# Reading a nanobody interface on a carrier protein

The target is a carrier domain-containing protein from Pseudomonadota: MRKVIESVFLEVFKREADGDPLPDITETMILLDSGLDSLGFAILVVELEGRLGFDPFSLSEEAFYPQTFGEFIEFYEKNKP

The starting binder is a nanobody of 124 residues: EVQLLESGGGEVQPGGSLRLSCAASGFTDDIDMMSWYRQAPGKQREWVSTILGDVLTNYAESVKGRFTISRDNAKNTLYLQMSSLRAEDTAVYYCAKYVITRDSDGVLVIKLYWGQGTLVTVKP

The two are predicted to dock like this:
């Protein structure tokens, strides 16, 4: 699952942050510093729904507050069907 | 107060069509991201389709080519046009709204809001 999420993130980043160098994806990378805005993250979630066939937000009753890329991935891994 | 209200469910024969509606109110966020989900008896809720403004639509593989998601921004209403319905499409269908914002500290906040559901029954 991690490799799929990383791949989709890079695809969205290339499209939405055109011209910026690709980031080195690490677990500690701060999502706010990634170069994606709120719309970019919305696009990422929609692309992941199509790629993974599920959405972890549908399984959670609470707001999600990701600070890092690792936290984002863990949310998907913990809430997979 | 935020609200999502589904309608349009009912009984239909295999091969039939239905159009589901979801009226949304009270949302103030800038991201226009809404989805349809469904839950059959005894199964987990499953993703059906998502629309993100005029930018992107996406569908679960099981409904591609049969279902169309759309939105009327003037009426703030989400639609799901269902055609070529099958027995396996029988479920309670839920409208959902993603709210993606930043809090006062700039931290990304993601929350999903749900409607009450509308029942679709495809008779054998």
């Amino acid at each position: 699952m991690r490799k799929v999420i990383e791949s989709v993130f890079l695809e969205v980043f290339k499209r939405e942050a055109d011209g910026d160098p690709l980031p080195d994806i690490t677990e500690t990378m701060i999502l706010l510093d990634s170069g994606l805005d709120s719309l970019g993250f919305a696009i990422l979630v929609v692309e992941l729904e199509g790629r993974l066939g599920f959405d972890p937000f549908s399984l959670s009753e609470e707001a999600f507050y990701p600070q890092t890329f690792g936290e984002f991935i863990e949310f998907y891994e913990k809430n997979k069907p | 107060e935020v609200q999502l209200l589904e309608s349009g469910g009912g009984e239909v024969q295999p091969g039939g069509s239905l159009r589901l509606s979801c009226a949304a109110s009270g949302f103030t966020d800038d991201i226009d991201m809404m989805s349809w989900y469904r839950q059959a008896p005894g199964k987990q809720r499953e993703w059906v389709s998502t629309i993100l403004g005029d930018v992107l639509t996406n569908y679960a593989e099981s409904v591609k080519g049969r279902f169309t998601i759309s939105r009327d921004n003037a009426k703030n209403t989400l639609y799901l046009q269902m055609s070529s319905l099958r027995a396996e499409d029988t479920a309670v269908y839920y409208c959902a709204k993603y709210v993606i914002t930043r809090d006062s500290d700039g931290v990304l906040v993601i929350k999903l809001y749900w409607g009450q559901g509308t029942l679709v029954t495809v008779k054998p």

The site spans a largely hydrophobic target helix bearing Ala42, Val45 and Val46, an acidic patch at Glu49 and Asp55 beside Phe57, and a loop running from Ala63 to Gln67. The nanobody's CDR1 and CDR2 loops cover the helix, while CDR3 reaches from the acidic patch along the target loop. Numbering is sequential in each chain, not an antibody scheme.

All structures here are modeled, so every effect on binding is a prediction rather than a measurement. Each round edits the parent, meaning the best design so far, and edits carry forward only where stated.

## CDR3 along the acidic patch and target loop

Round 1. Binder Tyr98 hydrogen-bonds to target Glu49 and Asp55 and rests against Phe57, while binder Val109 lies on target Tyr65. What do Y98A and V109D do?

Prediction: The pair is expected to reduce affinity sharply, and no reliable binding pose emerges. Losing the ring may leave a cavity, and aspartate may be unwelcome near an acidic target, but the two effects cannot be separated.

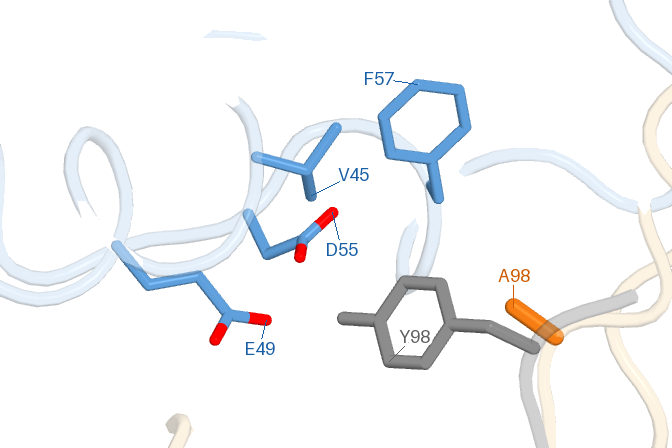
Y98A is overlaid on the parent's pose, with the old side chain gray, the new one orange, and target Val45, Glu49, Asp55 and Phe57 blue. These views use one predicted model apiece and draw its polar contacts as dashes; some don't hold up in repeat predictions, and the text doesn't count them.

Round 2. Binder Val107 touches target Gln67, and binder Val109 touches target Tyr65. How does enlarging both, with V107W and V109I, affect binding?

Prediction: The edits are predicted to be tolerated, with no clear change. Trp107 adds target Pro66, Ile109 keeps its partner, and binder Ile100 gains target Phe41. Extra contact evidently need not improve a design.

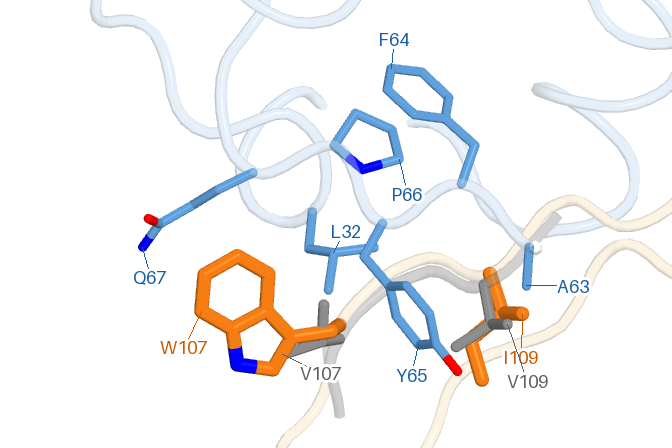
V107W and V109I are shown with target Tyr65, Pro66 and Gln67.

## The helix face and neighboring aromatic residues

Round 3. Binder Thr50 meets target Val46 and hydrogen-bonds to Glu49, while binder Leu56 covers target Val46 and Glu47. What follows from T50A and L56S?

Prediction: This variant is predicted to bind worse. Ala50 only grazes target Val46 and Glu49, and Ser56 hardly reaches Val46. The smaller side chains probably give up both hydrophobic cover and a useful hydrogen bond.

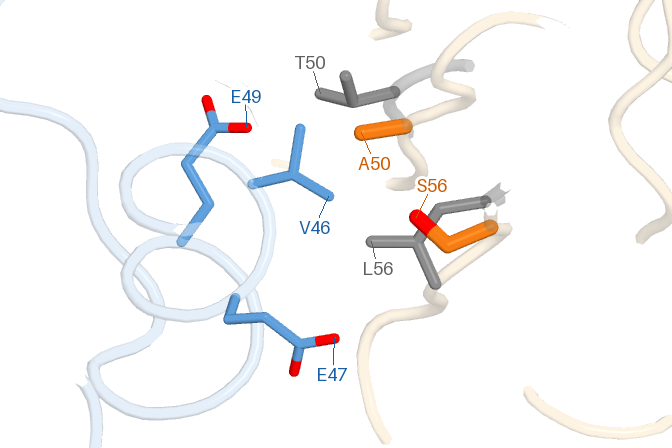
T50A and L56S appear beside target Val46, Glu47 and Glu49.

Round 4. T50Y replaces the same threonine, and L108M replaces a binder leucine lying against target Phe41 and Pro66. How does the pair fare?

Prediction: It comes out far behind in the prediction, with no dependable pose. Tyrosine may be too bulky for the space against the helix, although methionine could also fit less well than leucine.

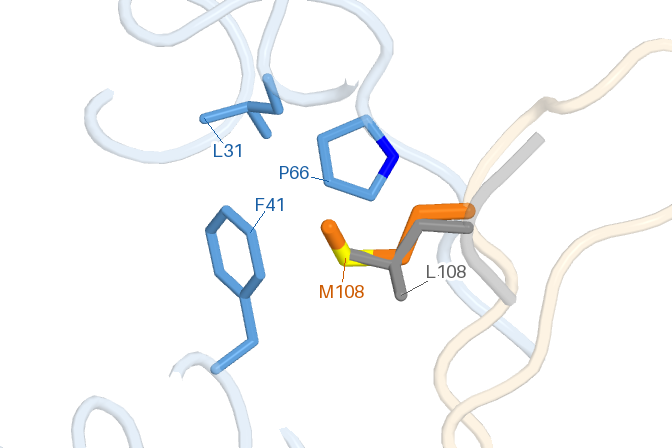
L108M is shown with target Leu31, Phe41 and Pro66.

Round 5. Binder Leu56 spans target Val46 and Glu47. Binder Ile110 contacts target Phe57 and Phe64, sharing a backbone hydrogen bond with the latter. What happens with L56V and I110A?

Prediction: By the model, this design is less likely to bind. Val56 retains only target Val46 and Ala110 only target Phe57, which binder Leu112 no longer touches. The backbone bond also disappears, suggesting that isoleucine helps position the main chain.

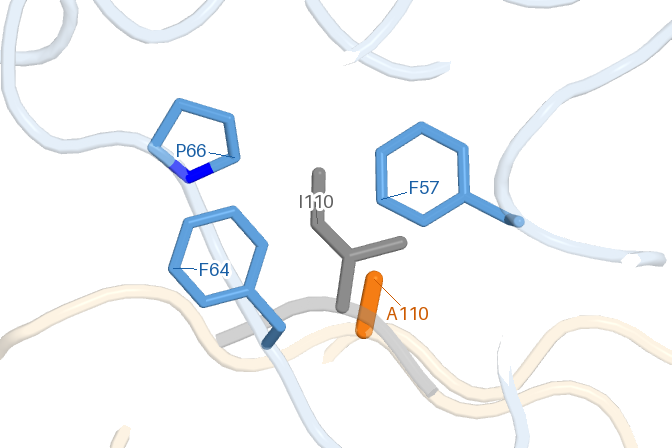
I110A appears with target Phe57, Phe64 and Pro66.

Round 6. Binder Leu108 sits against target Phe41 and Pro66. What does L108K do on its own?

Prediction: The edit is predicted to be severely damaging, leaving no credible pose. A charged amine is probably costly to bury against these nonpolar rings, and here no second edit shares the blame.

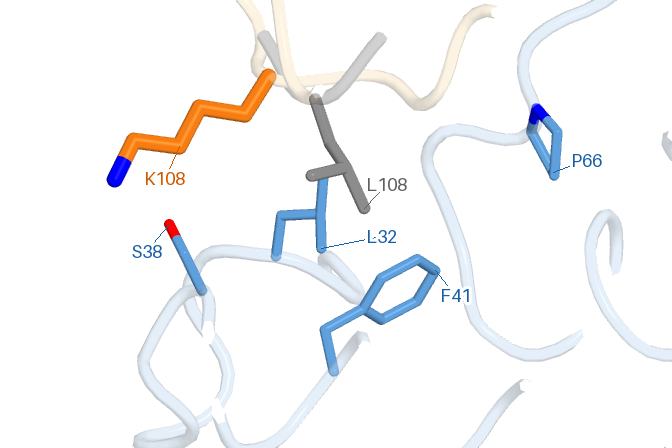
L108K is shown among target Leu32, Ser38, Phe41 and Pro66.

Round 7. Binder Leu52 nestles among target Leu39, Ala42, Ile43 and Val46, while binder Ile110 meets target Phe57 and Phe64. What is the effect of L52Y with I110L?

Prediction: The variant is predicted to bind much worse and cannot be placed with confidence. Tyrosine may crowd the helix, and leucine's different branching may disturb the fit at position 110. Either could be responsible.

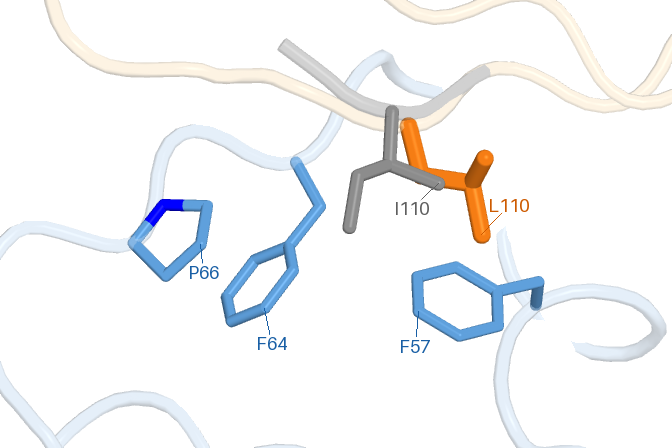
I110L is overlaid on the parent's pose near target Phe57, Phe64 and Pro66.

Round 8. I110F replaces that same isoleucine, and L112H replaces a binder leucine touching target Phe57 and Ser58. How do two rings compare with the parent's side chains?

Prediction: They are expected to reduce affinity. Phe110 reaches target Phe57, Pro66 and Phe72 but loses Phe64, backbone bond included. His112 keeps the leucine's partners and hydrogen-bonds to target Asp55. The new contacts seem not to repay the lost backbone pairing.

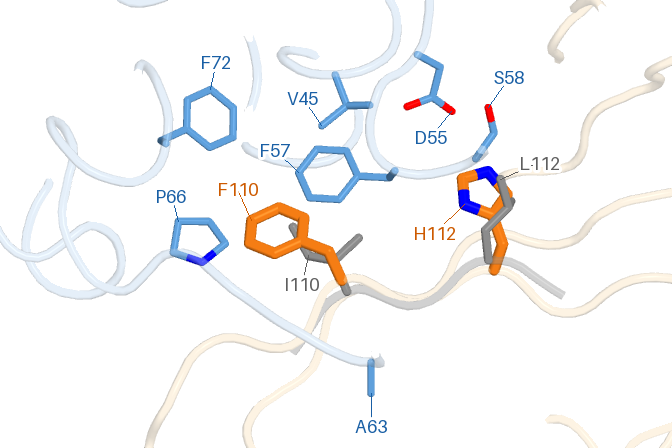
I110F and L112H appear with target Asp55, Phe57, Ser58, Pro66 and Phe72.

## The acidic patch and adjoining helix

Round 9. Binder Ser35 just brushes target Glu49, while binder Tyr98 bonds to target Glu49 and Asp55 and leans on Phe57. What comes of S35K and Y98N?

Prediction: The pair comes out behind in the prediction. Lys35 forms salt bridges with target Glu49 and Asp55 and a hydrogen bond to Ser58, but Asn98 makes little contact. Among other shifts, binder Ile110 loses its backbone bond. Charge pairing apparently does not make up for the missing ring.

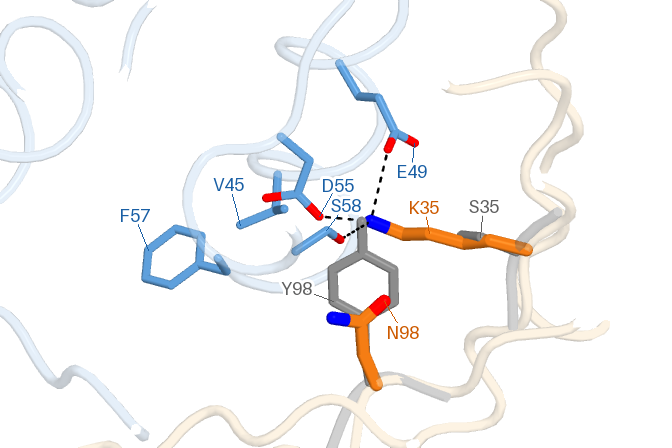
Y98N and S35K are shown with target Glu49, Asp55, Phe57 and Ser58.

Round 10. Binder Leu52 lies on target Leu39, Ala42, Ile43 and Val46, and binder Val107 on target Gln67. How does the design respond to L52Q and V107T?

Prediction: It is far less likely to bind, by the model, and has no trustworthy pose. Placing a polar amide on the hydrophobic helix is the likelier cause, though the threonine may contribute.

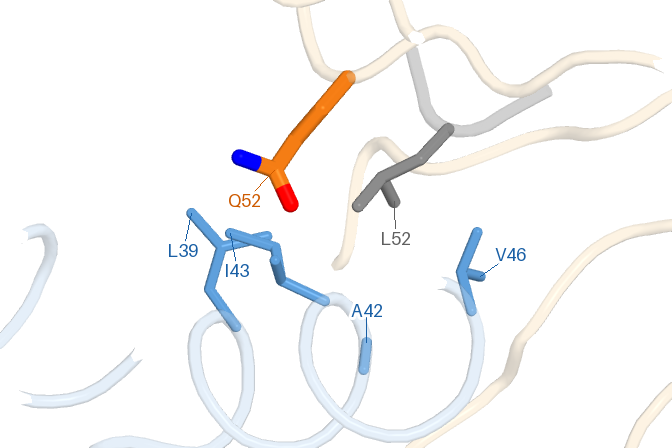
L52Q appears with target Leu39, Ala42, Ile43 and Val46.

Round 11. Binder Tyr98 offers hydrogen bonds to target Glu49 and Asp55 and packs against Asp55 and Phe57. What does Y98W do?

Prediction: The edit is expected to enhance affinity, and this design becomes the parent. Trp98 gives up both hydrogen bonds but rests on target Val45, Asp55 and Phe57. Binder Tyr37, Leu56 and Asn58 gain target Asp55, Ile43 and Gly50, respectively. Filling this space with a broad ring seems to matter more than bonding to the acids.

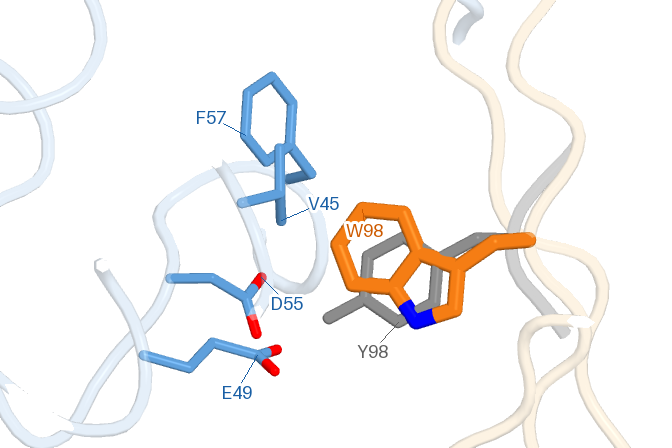
Y98W is shown with target Val45, Glu49, Asp55 and Phe57.

Round 12. Binder Asn58 hydrogen-bonds to the backbone of target Val46 and touches Gly50, while binder Thr101 skims target Ser38. What results from N58R and T101R?

Prediction: The pair is predicted to be advantageous, and both edits carry forward. Arg58 lies along target Val46 and Gly50 and forms a salt bridge with Glu47. Arg101 scarcely meets target Ser38, which binder Ile100 stops touching. The salt bridge is a plausible source of the gain, but neither edit is tested alone.

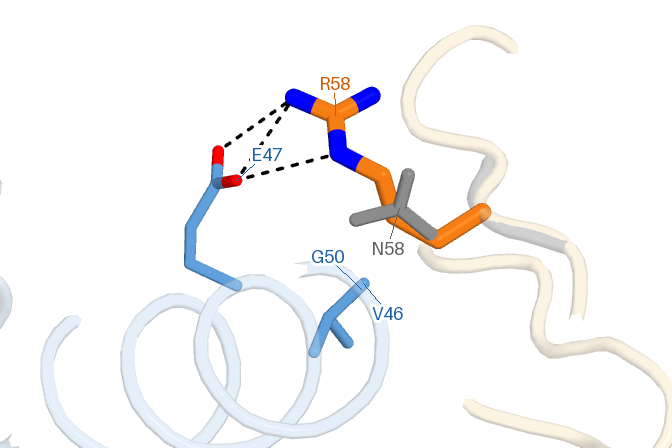
N58R appears beside target Val46, Glu47 and Gly50.

Round 13. Binder Trp98 contacts target Val45, Asp55 and Phe57, whereas binder Asp103 only grazes target Tyr65. Where do W98V and D103L leave the design?

Prediction: It is predicted to bind far worse, with no convincing pose. Valine probably cannot fill the space left by the ring, in keeping with the alanine and asparagine variants, although each of the three comes with a second edit.

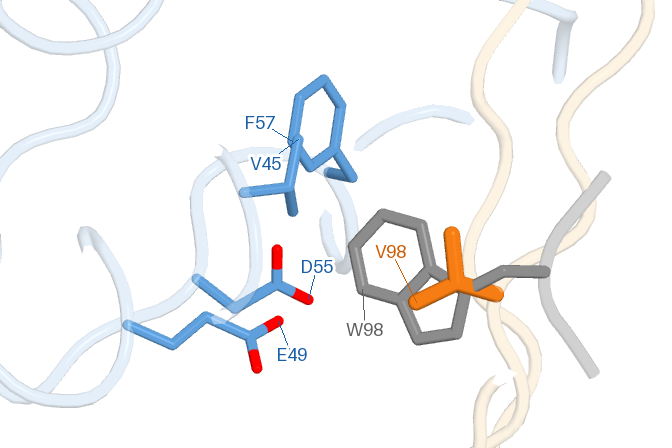
W98V is shown with target Val45, Glu49, Asp55 and Phe57.

## The CDR3 tip and the target's loops

Round 14. Binder Gly106 hardly reaches target Leu32, while binder Lys111 touches target Ala63 and hydrogen-bonds to the backbone of Glu61. What do G106Y and K111G do?

Prediction: This design comes out ahead in the prediction and becomes the parent. Tyr106 settles against target Ile30 and Gln67, while Gly111 makes almost no contact. Binder Leu108 trades target Leu32 for packing and a backbone hydrogen bond with Pro66. Binder Asp103 gains target Tyr65, and binder Leu112 loses target Ser58. The ring may anchor the tip, the glycine may let the loop adjust, or both.

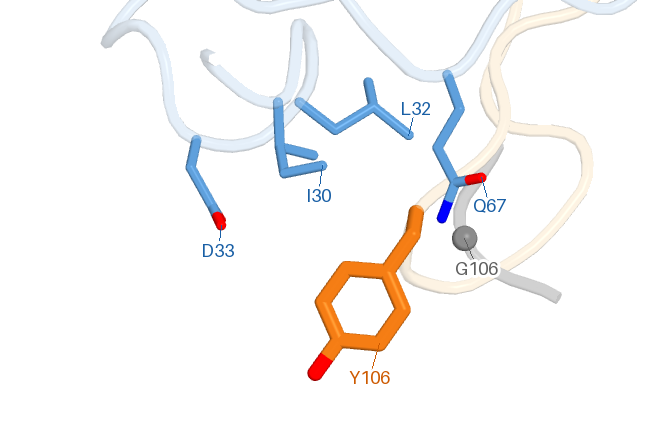
G106Y appears with target Ile30, Leu32, Asp33 and Gln67.

Round 15. Binder Arg102 rests on target Leu32, and binder Tyr106 on target Ile30 and Gln67. How do R102Q and Y106L compare?

Prediction: They come out about level in the prediction, so the parent stays. Gln102 keeps target Leu32 and adds a backbone hydrogen bond to Ser38, while Leu106 holds only target Gln67. A gain and a loss may cancel, or neither may matter much.

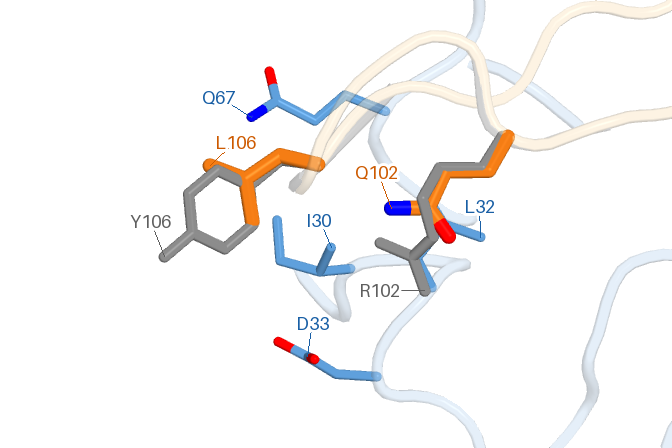
Y106L and R102Q are shown with target Ile30, Leu32, Asp33 and Gln67.

Round 16. Binder Val109 lies against target Tyr65. What does V109I do alone?

Prediction: Affinity is expected to stay about the same, and the parent is retained. Ile109 touches target Ala63 as well as Tyr65, but one extra carbon probably buries too little surface to matter.

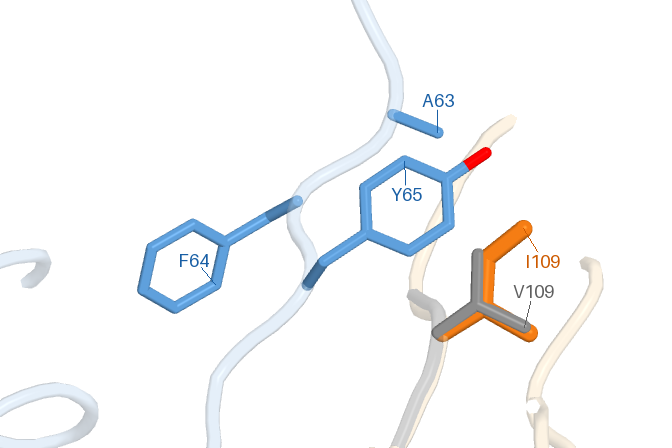
V109I appears beside target Ala63, Phe64 and Tyr65.

## The whole interface

The best design overall is the one from round 14. It carries N58R, Y98W, T101R, G106Y and K111G and is predicted to bind far better than the starting nanobody.

Its sequence is: EVQLLESGGGEVQPGGSLRLSCAASGFTDDIDMMSWYRQAPGKQREWVSTILGDVLTRYAESVKGRFTISRDNAKNTLYLQMSSLRAEDTAVYYCAKWVIRRDSDYVLVIGLYWGQGTLVTVKP

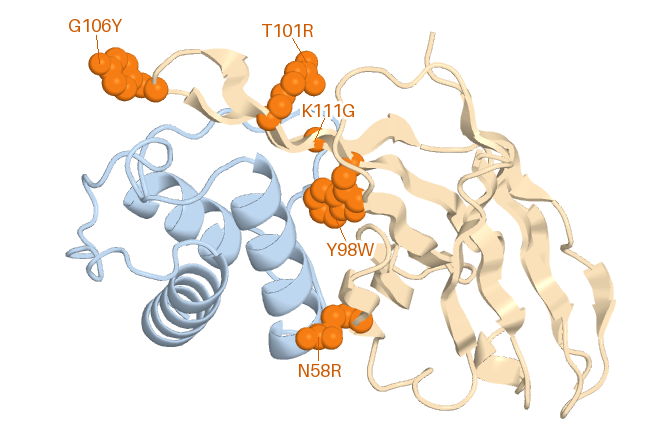
The final complex has the target in pale blue and the binder in pale orange, with side chains that differ from the start as orange spheres.

The predictions favor a binder with a closely fitted hydrophobic center. Single edits give the clearest evidence: tryptophan over tyrosine at position 98, facing target Val45, Asp55 and Phe57, and leucine over lysine at 108, facing target Phe41 and Pro66. Paired edits support keeping binder Thr50, Leu52 and Leu56 on the helix, along with Ile110 and its backbone bond to target Phe64.

Around that center, the favored designs place Arg58 beside target Glu47 and a sizable side chain at 106 beside target Gln67, though these share credit with Arg101 and Gly111, respectively. Binder position 109 accepts valine or isoleucine. The predictions argue against a positive charge at 108 and, less directly, against small residues at 98, polar or bulky ones at 52, shorter ones at 56, and changes of size or shape at 50 and 110.